Reshaping a minibinder against Csm4

The target is the CRISPR system Cms protein Csm4, from Pseudomonadota.

Target sequence: MQAYKLILRPETAFGTPLVGDTLFGQICWGIVEQYGTETLKNCLQGYTENRPFLVVSDAFPEGFLPLPALPSDYWQEGAETDRKKLKKKQWLPESALGSDSRLWQQQALSSADISPNLVGSHRQPHNSLNRQTHTTGAGGQFAPHESEQIWYGSGSLWTVYCLLDEGRLKKEQLQQVLENTGRSGYGRDASAGLGKFSLEAFEESDLFQCHAAGNAVFTLAASCPQGLGYNPERSYYHTQTRFGRHGNIQARSSRPFKQPVLMAQTGAVFSGTAAGSPYIGQGIGGVSLSQPQAVHQGYAPALFFDLNTEALN

Starting binder: MKKKKYYARIREDENGEEYVEAKLGNNILSLPMSMFGQHDNIVDVVREQAKEQLGYDVPKKKLTYIDADED

A model of the two together, with the target as the first chain:
Amino acid sequence: MQAYKLILRPETAFGTPLVGDTLFGQICWGIVEQYGTETLKNCLQGYTENRPFLVVSDAFPEGFLPLPALPSDYWQEGAETDRKKLKKKQWLPESALGSDSRLWQQQALSSADISPNLVGSHRQPHNSLNRQTHTTGAGGQFAPHESEQIWYGSGSLWTVYCLLDEGRLKKEQLQQVLENTGRSGYGRDASAGLGKFSLEAFEESDLFQCHAAGNAVFTLAASCPQGLGYNPERSYYHTQTRFGRHGNIQARSSRPFKQPVLMAQTGAVFSGTAAGSPYIGQGIGGVSLSQPQAVHQGYAPALFFDLNTEALN
Amino acid sequence: MKKKKYYARIREDENGEEYVEAKLGNNILSLPMSMFGQHDNIVDVVREQAKEQLGYDVPKKKLTYIDADED
């Protein structure tokens, strides 16, 4: 697979966060719209059998990666001693990857450290259709929480890493899908004008080639680690649950119930994995009753590093 | 050891909805109540889901159910 670095510039608020599994689902929809269902079917051959055509990361502030989900006592002490400030550190500079991993928290930044208004979220009344009813605001003060909006700082740049099998989909085809998606709108409430972005760059990246060795990995997206064969006693993650809604726009149909999918959150640390693979996890099938061919990304781009196992005893 | 490393308990999220929090060594699981059938043993379901979805096989002896406020 070829590694690419994408630079996105958000242009509106977003109803859906820019995260790898949801981005993957939107890209699959874009392939259908641009190139047809047969093209997507060919791309997806063996997706649930460790043969992904595409693996997509979350969006990170340009020049940063997620701080791995290691415990607070793993990190070496440094100049910052305020525990509240240390807990807010979430963005690891890419330049830090060359240093001892125990130093990473002190080198990391919070979103506010990068920019006062880098990213935020708040609940808003859902779309302009509610204004047509002309109801009082008092009845809606607790109802809007089903419609969270994410705001990005003006002019901010966000990096997404992807791994592409160019034998299945050409770089230029993926670039066109991404440009069309950003123009028409990504995710929830795209029809209301949310989720717009521009694709500022689409370039080869050596990040995964440069970080292909070590005793552990950390992930750049949510992942499904079943079958990975990792050492649970030297792995560190929190889970999240997907019901298939966020990975596919068609999943918003009237299907009543899906089996929940457990995923390790972005920044998960796994030990005892196979060396040299730029991704971990698996493709999840059976996520849509109305679309039996639909899949969910349980793969994540992964970077190897040296986990200090003595610091964790 | 100063803290329990293997437990499951029922918690409430910010919306007042119940879920199962499970700690499996260094790993924290959050399982929605929709994963649990009526009369299911909570520990058994947590162990099954961890093995089947996360590849983490936890012996039954290690994992105990605790009350919501127990540490």
């Amino acid at each position: 697979m070829q590694a690419y670095k994408l630079i996105l510039r958000p242009e509106t608020a977003f109803g859906t966060p820019l995260v790898g599994d949801t981005l993957f689902g939107q890209i699959c929809w874009g392939i259908v719209e641009q190139y047809g269902t047969e093209t997507l079917k060919n791309c997806l051959q063996g997706y649930t059998e460790n043969r992904p055509f595409l693996v997509v990361s979350d969006a990170f502030p340009e020049g940063f990666l997620p701080l791995p989900a290691l415990p607070s006592d793993y990190w070496q002490e440094g100049a910052e001693t305020d525990r509240k400030k240390l807990k807010k550190k979430q963005w690891l500079p890419e330049s830090a990857l060359g240093s001892d991993s125990r130093l990473w928290q002190q080198q990391a930044l919070s979103s506010a450290d990068i920019s006062p208004n880098l990213v935020g979220s708040h609940r808003q009344p859902h779309n302009s259709l509610n204004r047509q009813t002309h109801t009082t605001g008092a009845g809606g003060q607790f109802a809007p929480h089903e419609s969270e909006q994410i705001w990005y700082g003006s002019g901010s740049l966000w990096t997404v890493y992807c791994l592409l099998d160019e034998g299945r989909l050409k770089k230029e085809q993926l670039q066109q899908v991404l440009e069309n998606t950003g123009r028409s709108g990504y995710g929830r409430d795209a029809s209301a004008g949310l989720g717009k972005f521009s694709l500022e760059a689409f370039e080869e990246s050596d990040l995964f080639q440069c970080h292909a060795a070590g005793n552990a990995v950390f992930t750049l997206a949510a992942s499904c680690p079943q079958g990975l064969g990792y050492n649970p006693e030297r792995s560190y993650y929190h889970t999240q649950t997907r019901f298939g809604r966020h990975g596919n726009i068609q999943a918003r149909s009237s299907r009543p119930f899906k089996q929940p999918v457990l995923m390790a959150q972005t920044g998960a640390v796994f030990s005892g994995t196979a060396a040299g693979s730029p991704y971990i996890g698996q493709g999840i099938g059976g996520v849509s009753l109305s679309q039996p061919q639909a899949v969910h990304q349980g793969y994540a781009p992964a970077l190897f590093f040296d986990l200090n196992t003595e610091a964790l005893n | 050891m100063k803290k329990k490393k293997y437990y499951a308990r029922i918690r409430e999220d910010e919306n007042g909805e119940e879920y199962v929090e499970a700690k499996l060594g260094n790993n924290i699981l959050s399982l929605p109540m929709s994963m649990f059938g009526q009369h299911d043993n909570i520990v058994d379901v947590v162990r099954e889901q961890a093995k089947e979805q996360l590849g983490y096989d936890v012996p039954k002896k290690k994992l105990t159910y605790i009350d919501a406020d127990e540490d």

All structures and outcomes here come from computation, not from experiment.

Can we order E14V+N27D+K51F without worrying about losing binding relative to the starting design?

Prediction: No, binding likely drops sharply, and no reliable complex emerges. The binder's Glu14 and Lys51 only graze the target, whereas its Asn27, in the third strand, hydrogen-bonds to the target backbone at Pro232, Tyr236 and Tyr237. A negative charge there is a plausible culprit, though the changes are not tested separately.

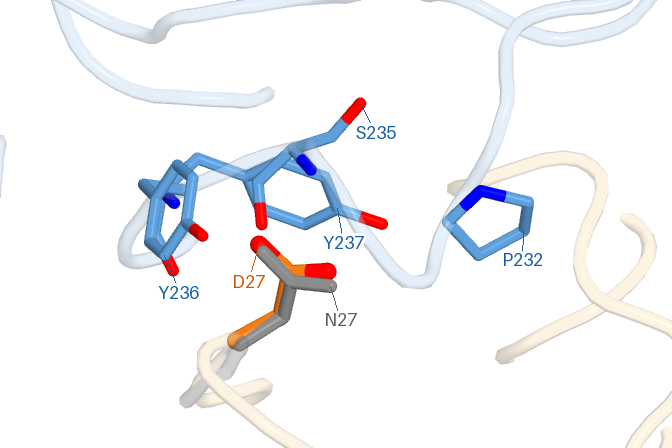
N27D overlaid on the earlier pose, with the old side chain gray, the new one orange, and target Pro232, Tyr236 and Tyr237 blue. Only one of the repeated predictions is pictured each time, with dashes for its possible hydrogen bonds; some don't hold up in repeat predictions, and the text doesn't count them.

Does the Y6V+N26L+L31K variant bind more tightly than the starting design?

Prediction: No, far less tightly, and its placement is uncertain. Binder Tyr6 and Asn26 both hydrogen-bond to target Glu233, which valine and leucine side chains cannot do. Binder Leu31 has no steady target contact at this stage, so any harm from lysine might come through the binder's own fold.

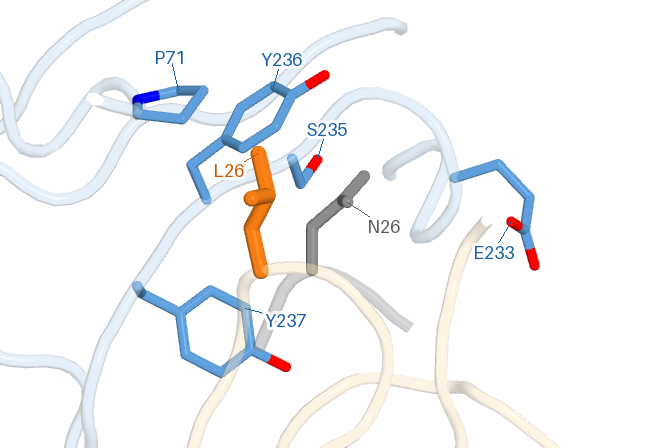
N26L overlaid on the earlier pose, near target Glu233 and Tyr236.

For binding, is Y6H+N27M+L54Q an upgrade or a downgrade?

Prediction: A large downgrade, with no dependable pose. Leu54, on the binder's helix, nestles against target Pro225, Thr239 and Leu262, a largely nonpolar patch that probably suits glutamine poorly. The other changes alter the binder's hydrogen-bonding Tyr6 and Asn27, so the blame may be shared.

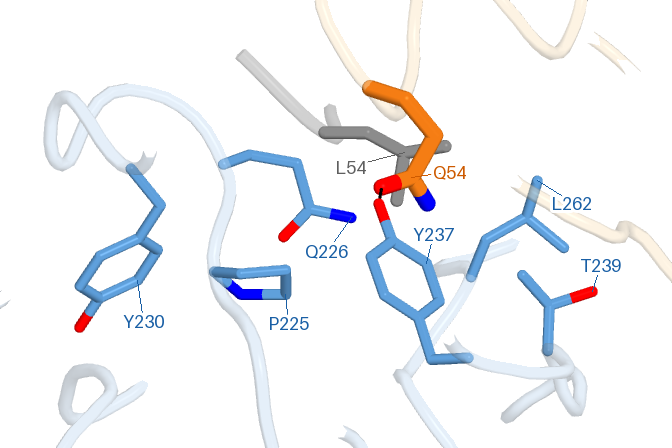
L54Q among target Pro225, Tyr230, Thr239 and Leu262.

Does P32L+K51Y strengthen the binder's hold on the target?

Prediction: No, binding gets much weaker, and the binder cannot be placed with confidence. Its Pro32 rests on target Thr241 and Pro260, while its Lys51 only brushes target Gln226. Leucine may fit badly where the compact, rigid proline ring sits, although the tyrosine cannot be ruled out.

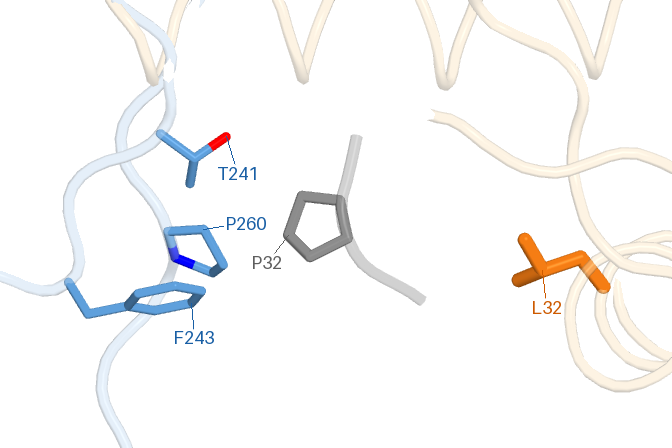
P32L superimposed on the earlier pose, with target Thr241, Phe243 and Pro260.

How does N26K+Y56N stack up against the best design so far, still the starting one?

Prediction: Far behind it, with no clear binding arrangement. Both changes fall in binder loops. Asn26 bonds to the backbone of target Glu233 and leans on target Tyr236, while binder Tyr56 covers target Pro232. Aromatic rings pair well with proline, and a small asparagine probably cannot supply the same surface.

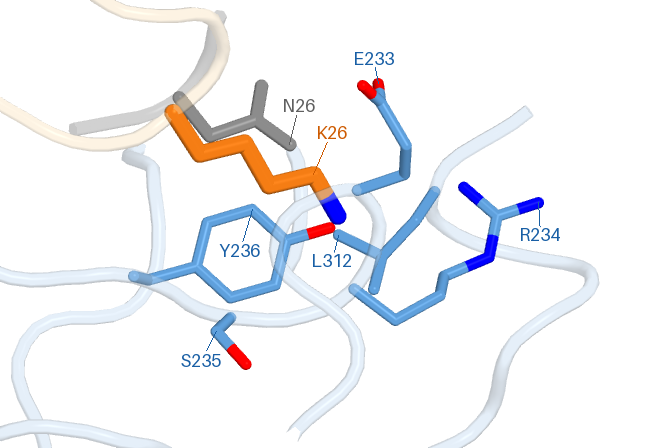
N26K superimposed on the earlier pose, near target Glu233, Arg234 and Tyr236.

Is binding increased, decreased or unchanged by L29K+Q53K+G55A?

Prediction: Greatly decreased, and the pose is unreliable. The binder's Leu29 lies against target Thr239, its Gln53 bonds to the target backbone at Pro260 and Leu262, and its Gly55 skims the surface. Lysine at 29 may bury a charge, and alanine may strain the loop at 55, but neither effect is isolated.

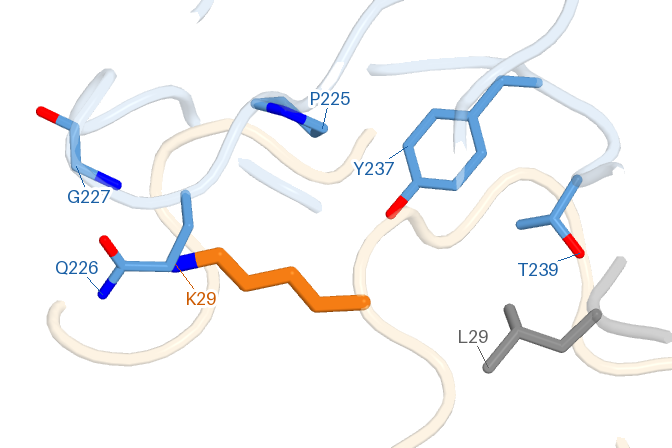
L29K overlaid on the earlier pose, near target Pro225, Tyr237 and Thr239.

Can we order E17N+Q49M+E52T without fear of losing binding?

Prediction: Yes, binding should improve, and these changes are carried forward in the best design so far. On the binder's helix, Met49 lightly touches target Pro260 as well as Leu262, and Thr52 grazes target Gln226 as the glutamate does. Binder position 17 has no steady contact either way. Elsewhere, binder Asn27 trades its bond to the backbone of target Pro232 for bonding and packing with Ser235. Methionine may suit its nonpolar neighbours, but these small differences do not clearly explain the gain.

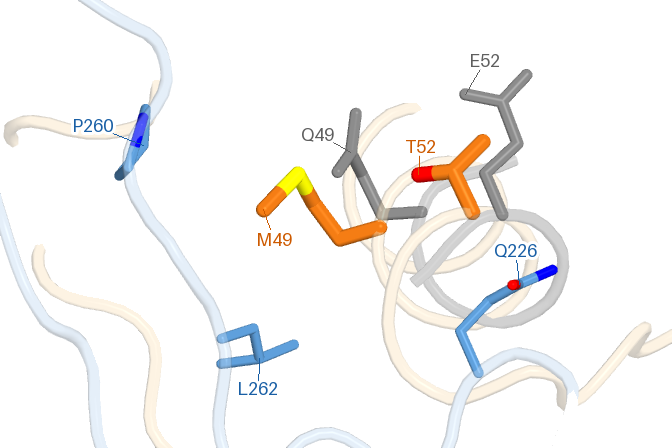
Q49M and E52T with target Gln226, Pro260 and Leu262.

Does I28L+L29K+Q53I bind more tightly than the best design so far?

Prediction: No, much less tightly, with no trustworthy pose. Binder Ile28 pairs its backbone with target Tyr237 and Thr239 and rests against His238; leucine favors strands less than isoleucine does. Isoleucine at binder position 53 cannot make glutamine's hydrogen bonds. L29K again accompanies a collapse, which deepens the suspicion without proving it.

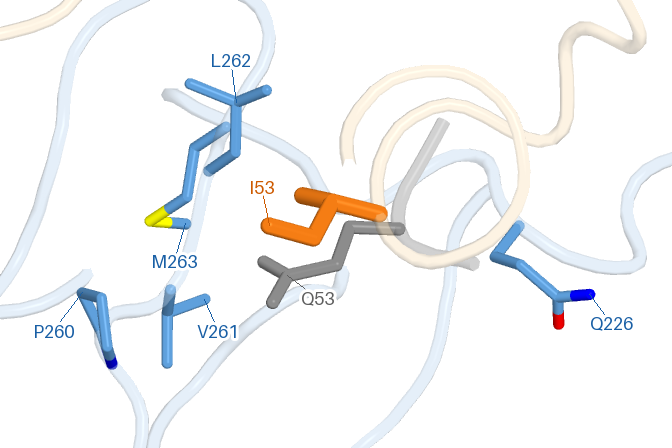
Q53I laid onto the earlier pose, near target Pro260, Val261 and Leu262.

Is N17S+N26Y+L31M an upgrade or a downgrade for binding?

Prediction: Neither; it is a sideways move and is not kept. Binder Tyr26 gives up the bond to target Glu233 but still meets Tyr236 and now reaches Pro71, while binder Lys4 gains a salt bridge to target Glu233. The binder's Met31 touches target Leu262, as Leu31 does by now, and its Ser17 makes no lasting contact. Gains and losses seem to cancel.

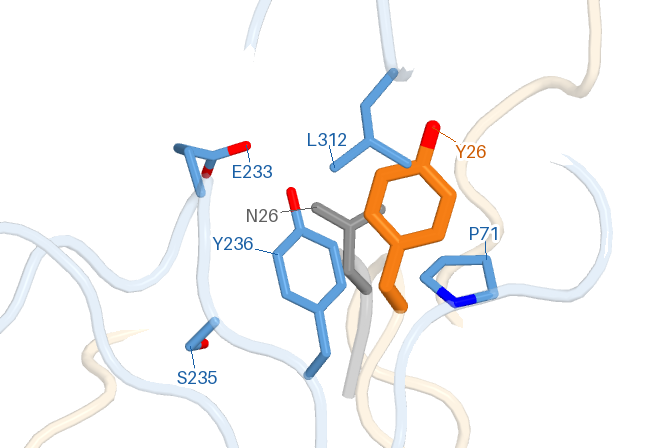
N26Y with target Pro71, Glu233 and Tyr236.

Does N15D+L29V strengthen the binder's grip?

Prediction: No, binding stays roughly where it is, and neither change is adopted. In a binder loop, Asp15 turns a glancing contact with target Arg123 into a salt bridge and also meets His126. Binder Val29 preserves the contact with target Thr239, and the pose shifts. An exposed salt bridge may be worth little, or the smaller valine may offset it.

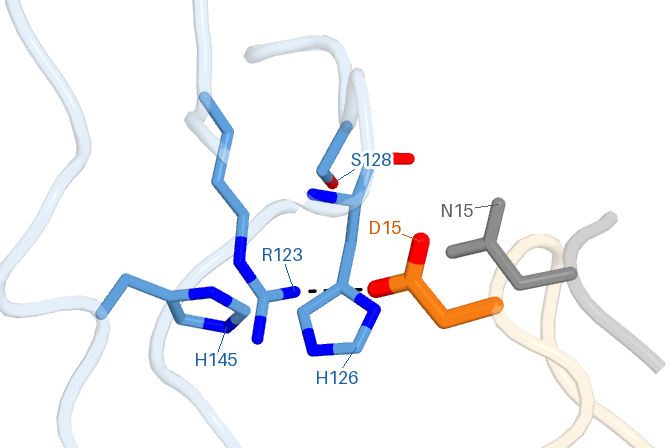
N15D with target Arg123, His126 and Ser128.

How does N26F+L54G compare with the best design so far on binding?

Prediction: Far behind it, with no convincing complex. Glycine removes the binder side chain that fills the space among target Pro225, Tyr237, Thr239 and Leu262, and it also tends to loosen helices. Since an aromatic ring at binder position 26 is tolerated in the N26Y variant, L54G is the likelier cause.

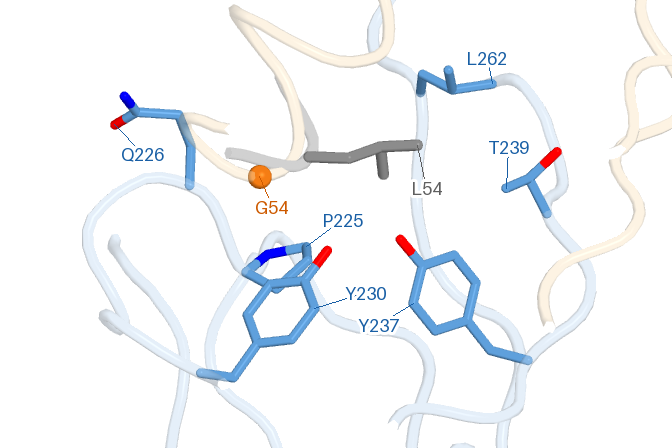
L54G laid onto the earlier pose, among target Pro225, Tyr237, Thr239 and Leu262.

Would you classify binding after N27I+Q53K as increased, decreased or unchanged?

Prediction: Increased, and both changes join the best design so far. Binder Ile27 loses asparagine's hydrogen bonds but stays against target Tyr237. Binder Lys53 likewise loses glutamine's bonds to the target backbone but stays against Leu262. The pose shifts, bringing binder Tyr19 onto target Phe142 and binder Ser30 onto target Gln141. The new packing may outweigh the lost bonds, though neither change can claim the credit alone. Evidently Q53K is not always harmful, despite its earlier showing with L29K+G55A.

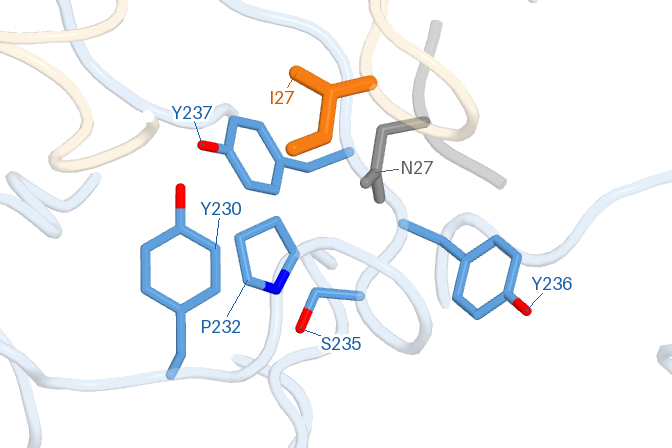
N27I with target Pro232, Ser235 and Tyr237.

Can we order S30K+Y65E without giving up binding?

Prediction: Yes, binding should hold steady, though the changes are not retained. Binder Lys30 loses serine's contact with target Gln141 but keeps the hydrogen bond to Thr239, which uses the backbone and so can survive a new side chain. Binder position 65 has no stable target contact before or after.

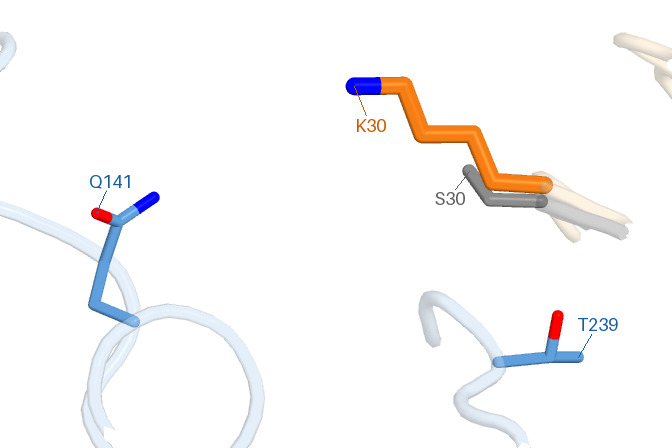
S30K with target Gln141 and Thr239.

Does M49S+L54F+Y56M hold the target more tightly than the best design so far?

Prediction: No, far less tightly, and its position is unresolved. By now the binder's Met49 and Leu54 both press on target Leu262, while its Tyr56 lies over target Pro232. Serine offers less nonpolar surface, phenylalanine may be too bulky for the leucine's niche, and methionine lacks tyrosine's flat ring. Any of these could contribute.

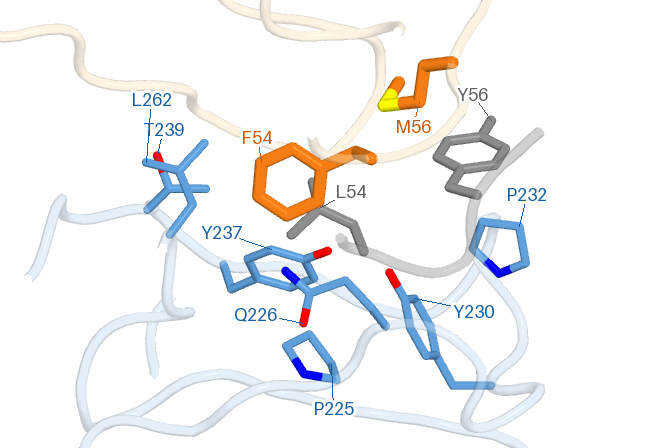
L54F and Y56M with target Pro225, Pro232, Tyr237 and Leu262.

For binding, is I27K+K53Q an upgrade or a downgrade?

Prediction: A large downgrade. Binder Lys27 still lies on target Tyr237 and adds a bond to the backbone of Pro232, while binder Gln53 recovers its bonds to target Pro260 and Leu262. Yet the pose shifts, and the binder's Tyr19 and Ser30 lose target Phe142 and Gln141. The overall seating appears to matter more than the extra hydrogen bonds.

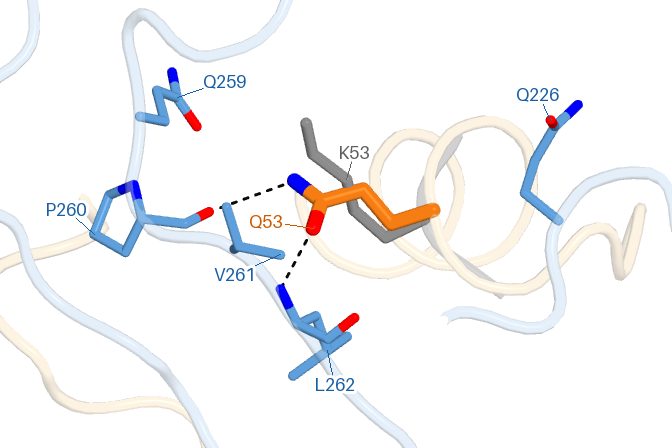
K53Q with target Gln226, Pro260 and Leu262.

The best design overall carries E17N+N27I+Q49M+E52T+Q53K. It is predicted to bind far better than the start, with a confidently modelled interface.

Final binder: MKKKKYYARIREDENGNEYVEAKLGNIILSLPMSMFGQHDNIVDVVREMAKTKLGYDVPKKKLTYIDADED

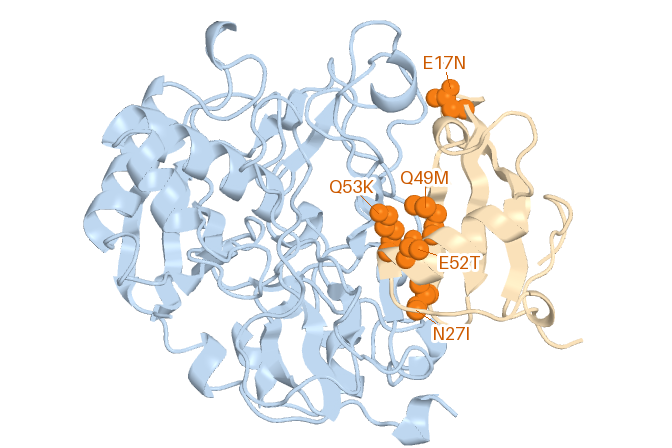
The whole final complex, with the target pale blue, the binder pale orange, and side chains that differ from the start as orange spheres.

So what does Csm4 want from a binder? The predictions favor a strand that pairs with target Tyr237 and Thr239 through the backbone of binder Ile28 and Ser30, with a nonpolar leucine or valine at 29. Beside it they favor binder Leu54 among target Pro225, Tyr237, Thr239 and Leu262, with the binder's Leu31, Met49 and Lys53 gathered around that same target leucine. Isoleucine at 27 together with lysine at 53 goes with a seating that lets binder Tyr19 reach target Phe142. Binder Pro32 and Tyr56 seem worth keeping, while positions 15, 17, 26, 30 and 65 allow some variety.

Because every trial combines changes, the warnings are inferences. The predictions disfavor charged side chains at binder positions 27 and 29, a polar, tiny or bulky replacement for Leu54, and hydrogen bonds gained at the cost of broader packing.